Binding the target Imm1 with a three-helix minibinder: a stepwise walk through the interface

Target, immunity protein Imm1 from Pseudonocardiaceae: MVELEAWYDEEQDEAVTVRTSAELDAVLDAVIAWDGRIVVHLKPARPADTNTRRKTLDVGVHGNTGQGALVYTSPDGRWFSRATSGSDANADGRILYYYMNSDTEYPADSEIPLDVVRRAAHEYLTTGGQRPTAATWQTPPAWYPTAG
Binder, the 64-residue starting design: RRLEKGSPEMRKFIRFVARVIVFKILFYGPKNIDAAIDKYLEDYKLDAEEQAEVRALVYEFLAQ

Here is the predicted structure of the unmutated complex.
Amino acid sequence: MVELEAWYDEEQDEAVTVRTSAELDAVLDAVIAWDGRIVVHLKPARPADTNTRRKTLDVGVHGNTGQGALVYTSPDGRWFSRATSGSDANADGRILYYYMNSDTEYPADSEIPLDVVRRAAHEYLTTGGQRPTAATWQTPPAWYPTAG
Amino acid sequence: RRLEKGSPEMRKFIRFVARVIVFKILFYGPKNIDAAIDKYLEDYKLDAEEQAEVRALVYEFLAQ
Repeated sequence: MVELEAWYDEEQDEAVTVRTSAELDAVLDAVIAWDGRIVVHLKPARPADTNTRRKTLDVGVHGNTGQGALVYTSPDGRWFSRATSGSDANADGRILYYYMNSDTEYPADSEIPLDVVRRAAHEYLTTGGQRPTAATWQTPPAWYPTAG
Repeated sequence: RRLEKGSPEMRKFIRFVARVIVFKILFYGPKNIDAAIDKYLEDYKLDAEEQAEVRALVYEFLAQ
């Protein structure tokens, strides 16, 4: 049984354990109801090794617009979701998503429909931490601190 | 707002700050971990002993 830790509420003392898609949806729905662009940080609860432990999915949600954004991180790299029909005018744009009230910078063209975000999060759960194929991915933009 | 030094609430806050800093380290991938911790600690009103506790927890969490 695949098991995740979910971190998203600044009042948490312990991770919220997620074992099923229904439990994952309960977390996502709770955060979607909040105001703002909020990050749910997902990671394996019982990783088999260090590489698996370092495979995380950040699930950004913005319920007011029906959009969100994703960041997949692993030992091999970091990827942001990519809008499939975005505007070229947003290539240098940035948007803030908040983890525990702490801002993080996302490419403006990383925002995708919430139903895609949800499917990707479910896939991350069911595959035990693999990068979801439900989303299209991009490498970090040039302004990102470690791009280059 | 100021928490009582050494209280259960302050211990929870120290762990919370460590988790946020670990998240930002993983999110941004800084080359110099100590410098990143110093930078991220600027967002919080902690004394030197509390900052040292956060730093120790950050390294503990990163090693897990």

Every structure described here was computed, and so was every effect on binding; nothing was measured.

The site was mostly a strand surface on the target. Its middle held Val39, His41, Asp58, Val71, Thr73, Arg78, Phe80, Tyr99, Thr104 and Tyr106. Trp7 and the acidic loop residues Glu10, Glu11 and Asp13 lay toward one side, and a loop running from Tyr144 to Gly148 lay toward another. The binder met this surface mainly with its first helix, from Lys12 to Tyr28. At each step, one or two swaps were made in the best design so far, called the parent, and the result was compared with it.

1. The first step made two swaps in the binder, Tyr28 to Thr and Gln64 to Glu. Tyr28, near the end of helix 1, packed against the target's Thr104, Tyr144 and Pro145, and its side chain hydrogen-bonded to the backbone of Glu105. Gln64, at the chain's end, made a backbone hydrogen bond to Arg53. The pair was predicted to bind more weakly, so the parent stayed. Thr28 kept only slight contacts, while Glu64 kept its backbone bond. Lys24 also lost its salt bridge with Asp103. A small side chain probably could not replace the tyrosine ring, though the pair was not separated.

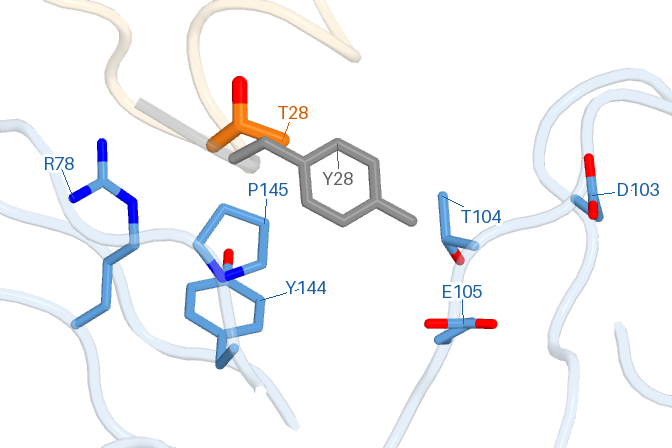
Close-up of Tyr28 to Thr, with the old side chain in gray, the new one in orange and target residues including Thr104, Tyr144 and Pro145 in blue. Each close-up shows one of several predicted models, with close polar atoms joined by dashes; the text goes by what most predictions agree on, which may be fewer bonds.

2. Next came Phe23 to Asp, in the middle of helix 1. Phe23 packed on the target's Val39, His41, Asp58 and Tyr99. The swap was expected to reduce affinity by a large margin, and the parent was kept. The model could not place the new complex with confidence, so there were no contacts to compare. A likely reason is that a small, negatively charged side chain suits neither the nonpolar surroundings nor the nearby Asp58.

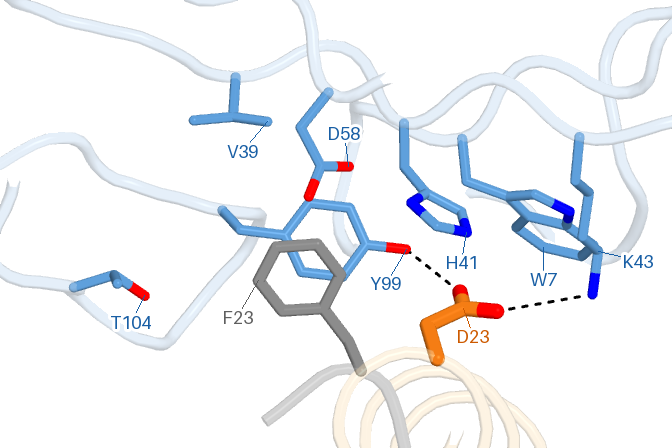
Close-up of Phe23 to Asp, with target residues including Val39, His41, Asp58 and Tyr99.

3. The same position was then changed from Phe23 to Ile, with the same four target residues as the old partners. This too was predicted to bind far more weakly, and the parent did not change. Again the complex had no reliable placement. Since isoleucine is nonpolar, greasiness alone seems not to be enough here; the size or aromatic character of phenylalanine may matter.

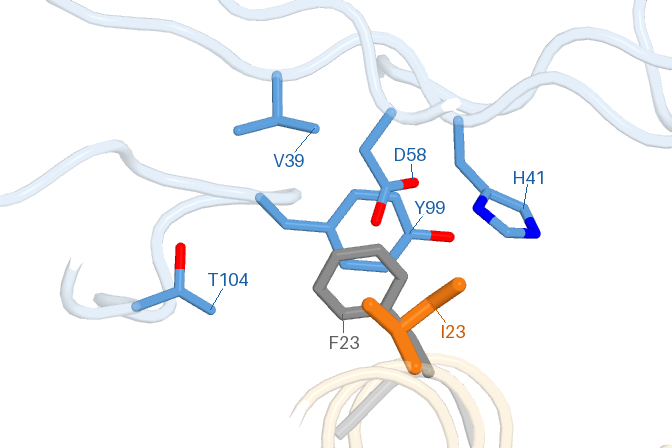
Close-up of Phe23 to Ile, with target residues Val39, His41, Asp58, Tyr99 and Thr104.

4. This step paired Phe16 to Tyr with Tyr40 to Leu. Phe16, on helix 1, packed on the target's Glu10 and Met100; Tyr40, on helix 2, had no steady contact with the target. The double swap was predicted to bind more tightly and became the new parent. Tyr16 kept the packing and added a side-chain hydrogen bond to the backbone of Met100. Nearby, Lys12 shifted toward Glu11, and Lys24 packed on Thr104 but lost its salt bridge with Asp103. The added polar contact may have helped, but this step could not say how much Leu40 contributed.

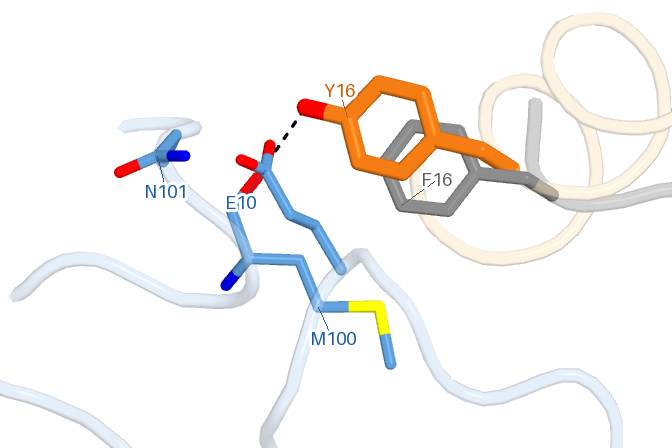
Close-up of Phe16 to Tyr, with target residues Glu10, Met100 and Asn101.

5. On that parent, Ile25 became Leu and Phe27 became Tyr. Ile25 only grazed Arg78. Phe27 packed on Val71, Phe80, Thr104, Tyr106 and Tyr144, and its backbone bonded to Arg78 and Tyr144. Together the swaps were expected to reduce affinity, so neither was carried forward. Tyr27 kept all those contacts and even gained a side-chain hydrogen bond to the backbone of Glu105. The contacts therefore do not explain the loss, and the two swaps were not tested apart.

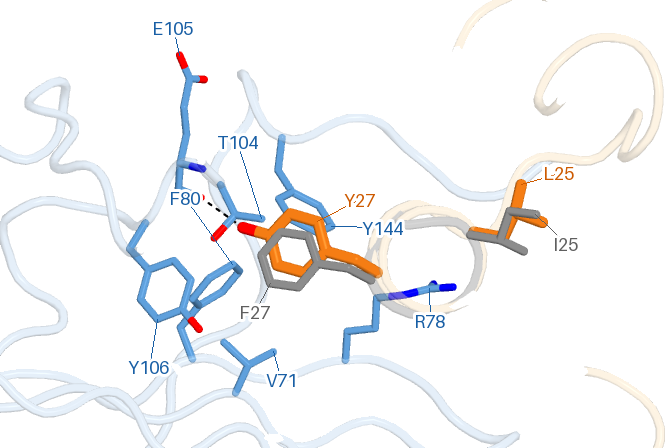
Close-up of Ile25 to Leu and Phe27 to Tyr, with target residues including Val71, Phe80, Glu105 and Tyr144.

6. Two swaps on helix 1 followed, Arg19 to Phe and Phe23 to Lys. Arg19 packed on Trp7; Phe23 now touched Thr104 as well as Val39, His41, Asp58 and Tyr99. The prediction was much weaker binding, and the parent stood. Phe19 still packed on Trp7. Lys23 formed a salt bridge with Asp58 but kept packing only on His41 and Tyr99, and Lys12 lost its salt bridge with Asp13. The new charge pair probably did not repay the lost aromatic packing, though Phe19 may share the blame.

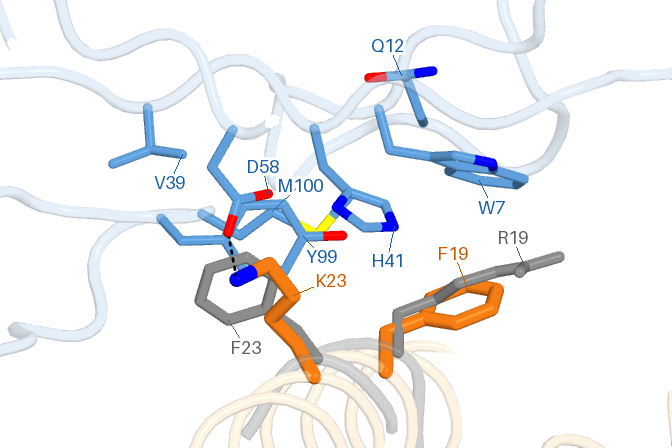
Close-up of Arg19 to Phe and Phe23 to Lys, with target residues including Trp7, His41, Asp58 and Tyr99.

7. Tyr16 was changed back to Phe, with Leu40 left in place. Tyr16 packed on Glu10 and Met100 and hydrogen-bonded to the backbone of Met100. The reversal was predicted to bind more weakly, so Tyr16 remained in the parent. Phe16 kept the packing but lost the hydrogen bond, and Lys12 no longer packed on Glu11. With the ring unchanged, the tyrosine's hydroxyl is the likely source of the difference.

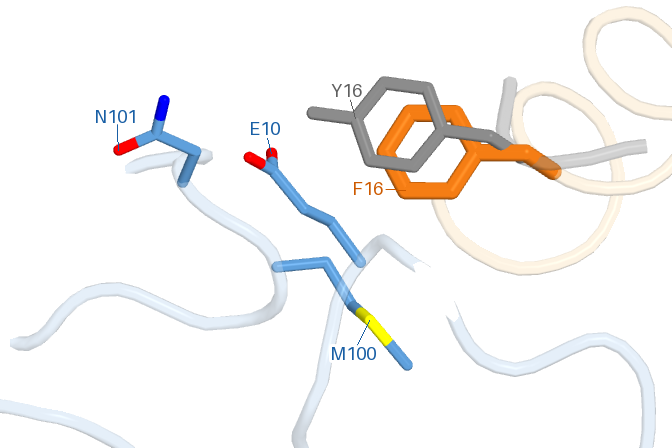
Close-up of Tyr16 to Phe, with target residues Glu10, Met100 and Asn101.

8. Lys12 to Tyr came next, at the start of the helix 1 contacts. The lysine made salt bridges with Glu11 and Asp13, packed on Glu11 and hydrogen-bonded to its backbone. Affinity was expected to fall, and the parent was kept. Tyr12 packed on Glu11 and Asp13 and bonded to the backbones of Glu10, Glu11 and the target's own Gln12. Arg15 and Lys24 also picked up salt bridges with Asp13 and Asp103. Losing a positive charge beside so many acidic residues probably outweighed these gains.

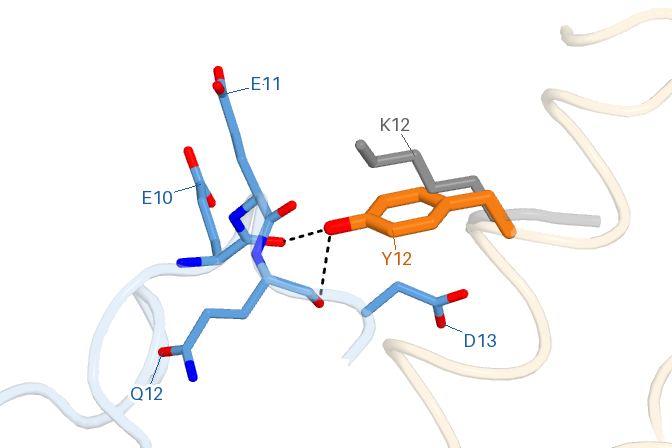
Close-up of Lys12 to Tyr, with target residues Glu10, Glu11, Gln12 and Asp13.

9. Lys12 was then changed to Glu, together with Lys31 to Val. Lys12 had the contacts just described, and Lys31, in the loop after helix 1, packed on Gly148. The pair was predicted to bind more weakly and was dropped. Glu12 sat close to Asp13 with the same negative charge, and Val31 had only faint contact with Ala147 and Gly148. Repulsion at position 12 is a plausible cause, but the share owed to Val31 is unknown.

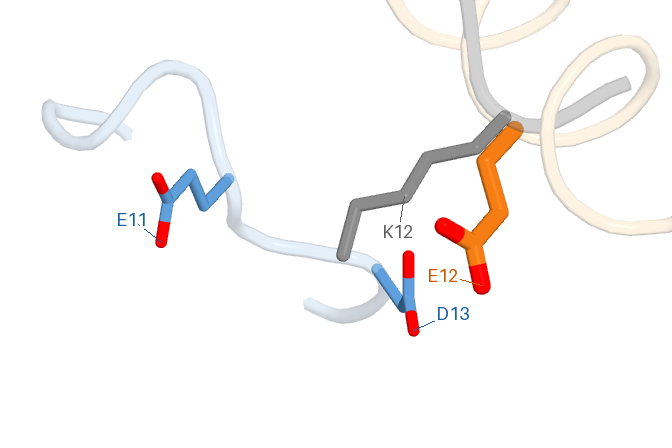
Close-up of Lys12 to Glu, with target residues Glu11 and Asp13.

10. Position 23 was revisited with Phe23 to Met. The phenylalanine still packed on Val39, His41, Asp58, Tyr99 and Thr104. Weaker binding was predicted, by a plain margin, and the parent stayed. Met23 packed only on His41 and Tyr99. Lys12 lost its salt bridge with Asp13, and Lys24 and Lys31 lost packing. A flexible, nonaromatic chain seems to cover this patch less well than a ring.

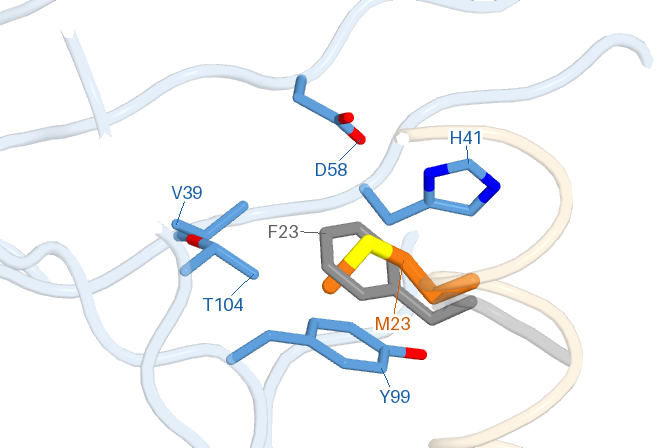
Close-up of Phe23 to Met, with target residues Val39, His41, Asp58, Tyr99 and Thr104.

11. Leu26 to Ile was tried near the end of helix 1. Leu26 made a backbone hydrogen bond to Arg78, with no steady packing from its side chain. The swap was predicted to bind more tightly, and Ile26 entered the parent. The backbone bond remained, and the new side chain packed on His41 and Thr73, while Phe23 lost its contact with Thr104. The extra nonpolar packing is the likely benefit, from a side chain of the same size but different shape.

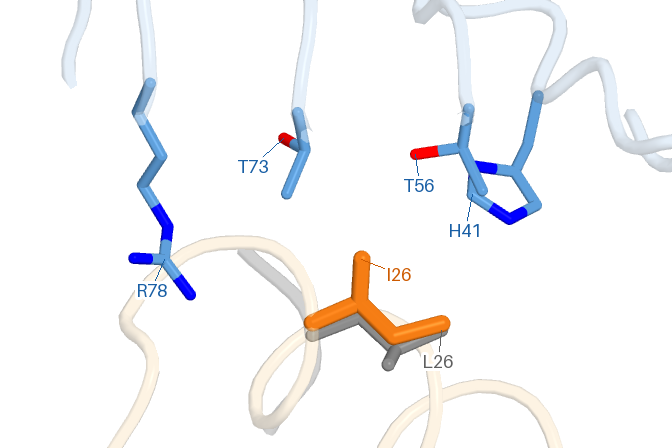
Close-up of Leu26 to Ile, with target residues His41, Thr56, Thr73 and Arg78.

12. Arg19 was swapped for Lys. The arginine packed on Trp7. The change was expected to reduce affinity by a large margin, so Arg19 stayed. Yet Lys19 packed on both Trp7 and Met100 and hydrogen-bonded to the backbone of the target's Gln12, and Val20 gained packing on Ser102. The positive charge was also preserved. Nothing in the contacts explains the drop.

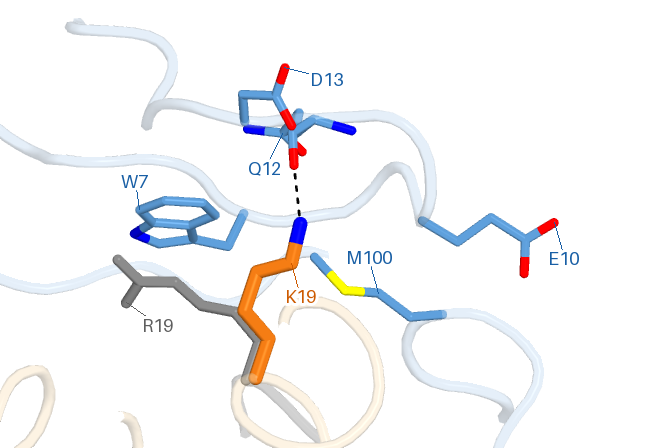
Close-up of Arg19 to Lys, with target residues including Trp7, Gln12, Asp13 and Met100.

13. In the loop after helix 1, Pro30 became Lys. The proline lightly touched Ala147. The result was predicted to bind more weakly, leaving the parent as it was. Lys30 brushed Thr146 and Ala147, while Lys24 lost its packing on Thr104 and Ile26 its packing on His41. A charged side chain may simply have little to offer beside a small nonpolar alanine.

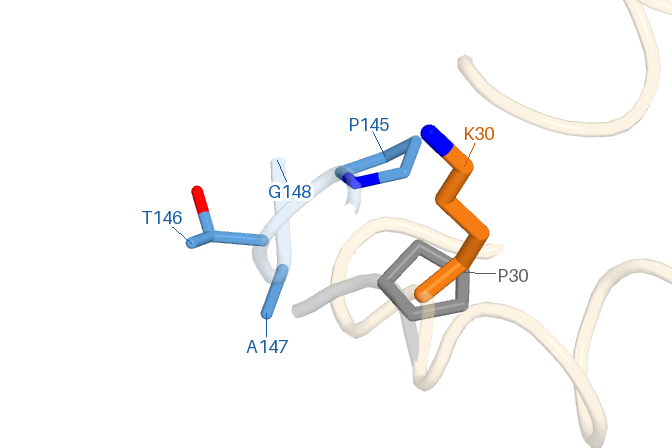
Close-up of Pro30 to Lys, with target residues Pro145, Thr146, Ala147 and Gly148.

14. Phe27 was changed again, this time to Leu. Phe27 packed on Val71, Phe80, Thr104, Tyr106 and Tyr144, with backbone bonds to Arg78 and Tyr144. Leu27 was predicted to bind more tightly and was carried forward. It did so with fewer contacts: packing on Val71, Thr104 and Tyr144, and one backbone bond to Arg78. Val20 gained packing on Ser102, and Lys24 lost its packing on Thr104. The contact list does not account for the gain; a smaller nonpolar side chain may be less crowded here.

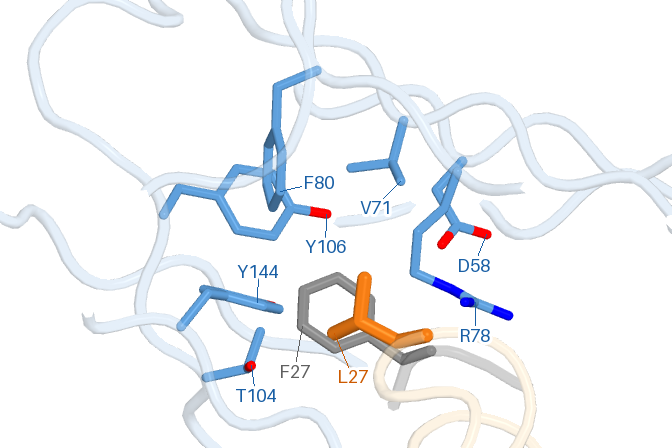
Close-up of Phe27 to Leu, with target residues including Val71, Phe80, Thr104, Tyr106 and Tyr144.

15. Leu27 to Met was combined with Gly29 to Glu. Leu27 had the contacts just listed, and Gly29, in the loop, lightly touched Arg78 and Thr146. The pair was expected to reduce affinity, and the parent was retained. Met27 kept Val71, Tyr144 and the backbone bond but lost Thr104. Glu29 formed salt bridges with Arg54 and Arg78, and Phe23 regained Thr104. Those new charge pairs evidently did not rescue the prediction, and which swap did the harm is unresolved.

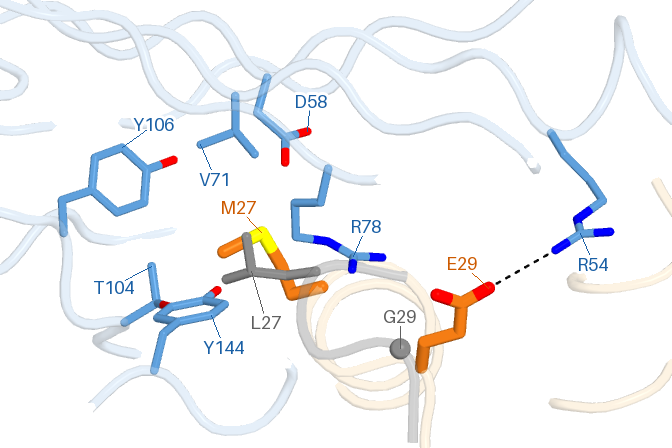
Close-up of Leu27 to Met and Gly29 to Glu, with target residues including Arg54, Val71, Arg78 and Tyr144.

16. Tyr28 was swapped for Phe. By now the tyrosine hydrogen-bonded to Thr104 and packed on Tyr144 and Pro145. Predicted affinity was essentially unchanged, and the parent kept its tyrosine. Phe28 held the packing on Tyr144 and Pro145 and lost only the hydrogen bond. The hydroxyl therefore seems to add little here, with the ring doing most of the work.

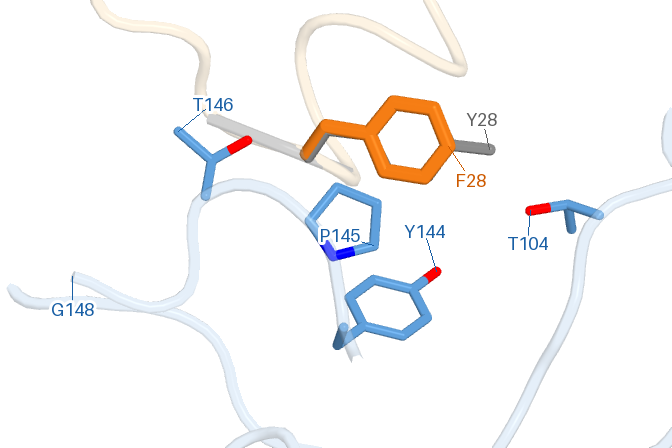
Close-up of Tyr28 to Phe, with target residues including Thr104, Tyr144 and Pro145.

17. Attention moved to helix 2, with Lys39 to Leu. Lys39 had no steady contact with the target. The swap was predicted to bind about as tightly as before and was not adopted. Leu39 made no steady contact either, which fits a position outside the interface.

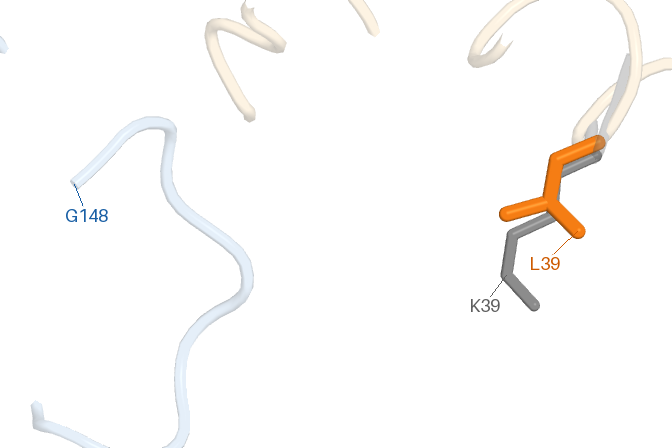
Close-up of Lys39 to Leu, with target residue Gly148.

18. The same residue was swapped from Lys39 to Tyr, again starting from no steady target contact. No real change in affinity was predicted, and the parent remained. Even the large aromatic side chain found no lasting partner on the target, so its neutral result is unsurprising.

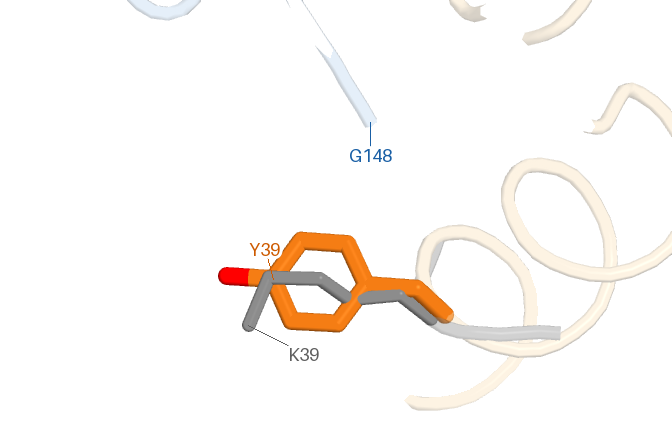
Close-up of Lys39 to Tyr, with target residue Gly148.

The best design overall was thus the parent set at step 14. It differs from the start by four swaps, Phe16 to Tyr, Leu26 to Ile, Phe27 to Leu and Tyr40 to Leu, and is predicted to bind far more tightly than the start.

Final design: RRLEKGSPEMRKFIRYVARVIVFKIILYGPKNIDAAIDKLLEDYKLDAEEQAEVRALVYEFLAQ

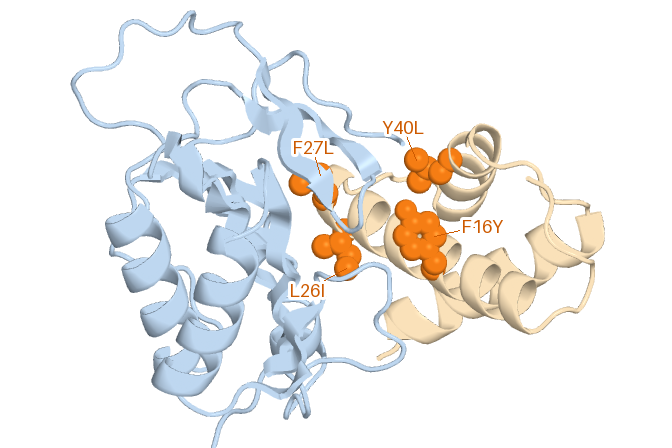
The whole final complex, with the target in pale blue, the binder in pale orange and the side chains that differ from the start as orange spheres.

What does this target want from a binder? The predictions favor a helix that lays a phenylalanine, Phe23, over Val39, His41, Asp58 and Tyr99. Isoleucine and methionine fell short there, as did aspartate, and lysine did so alongside a second swap. Beside it, position 26 favors isoleucine, which reaches His41 and Thr73. Position 27 favors leucine over phenylalanine; tyrosine and methionine did worse only in paired swaps, so the case against them is weaker.

Toward the acidic loop, position 12 favors a positively charged lysine facing Glu11 and Asp13. Tyrosine was predicted to be worse, and glutamate was too, though in a pair. Position 16 favors tyrosine, whose ring packs on Glu10 and Met100 while its hydroxyl reaches the Met100 backbone. Position 19, against Trp7, favors arginine specifically, for reasons the contacts do not reveal.

At the far end of the helix, position 28 favors an aromatic ring against Tyr144 and Pro145, with or without the hydroxyl; the evidence against threonine comes from a pair. Proline is favored over lysine at position 30, near Ala147. Position 39 tolerated what was tried, and the effect of Leu40 was never isolated.

The main things to avoid are losing the aromatic ring at position 23, giving up the positive charge at position 12, and assuming that a new hydrogen bond or salt bridge must help. Several swaps gained one and were still predicted to bind more weakly.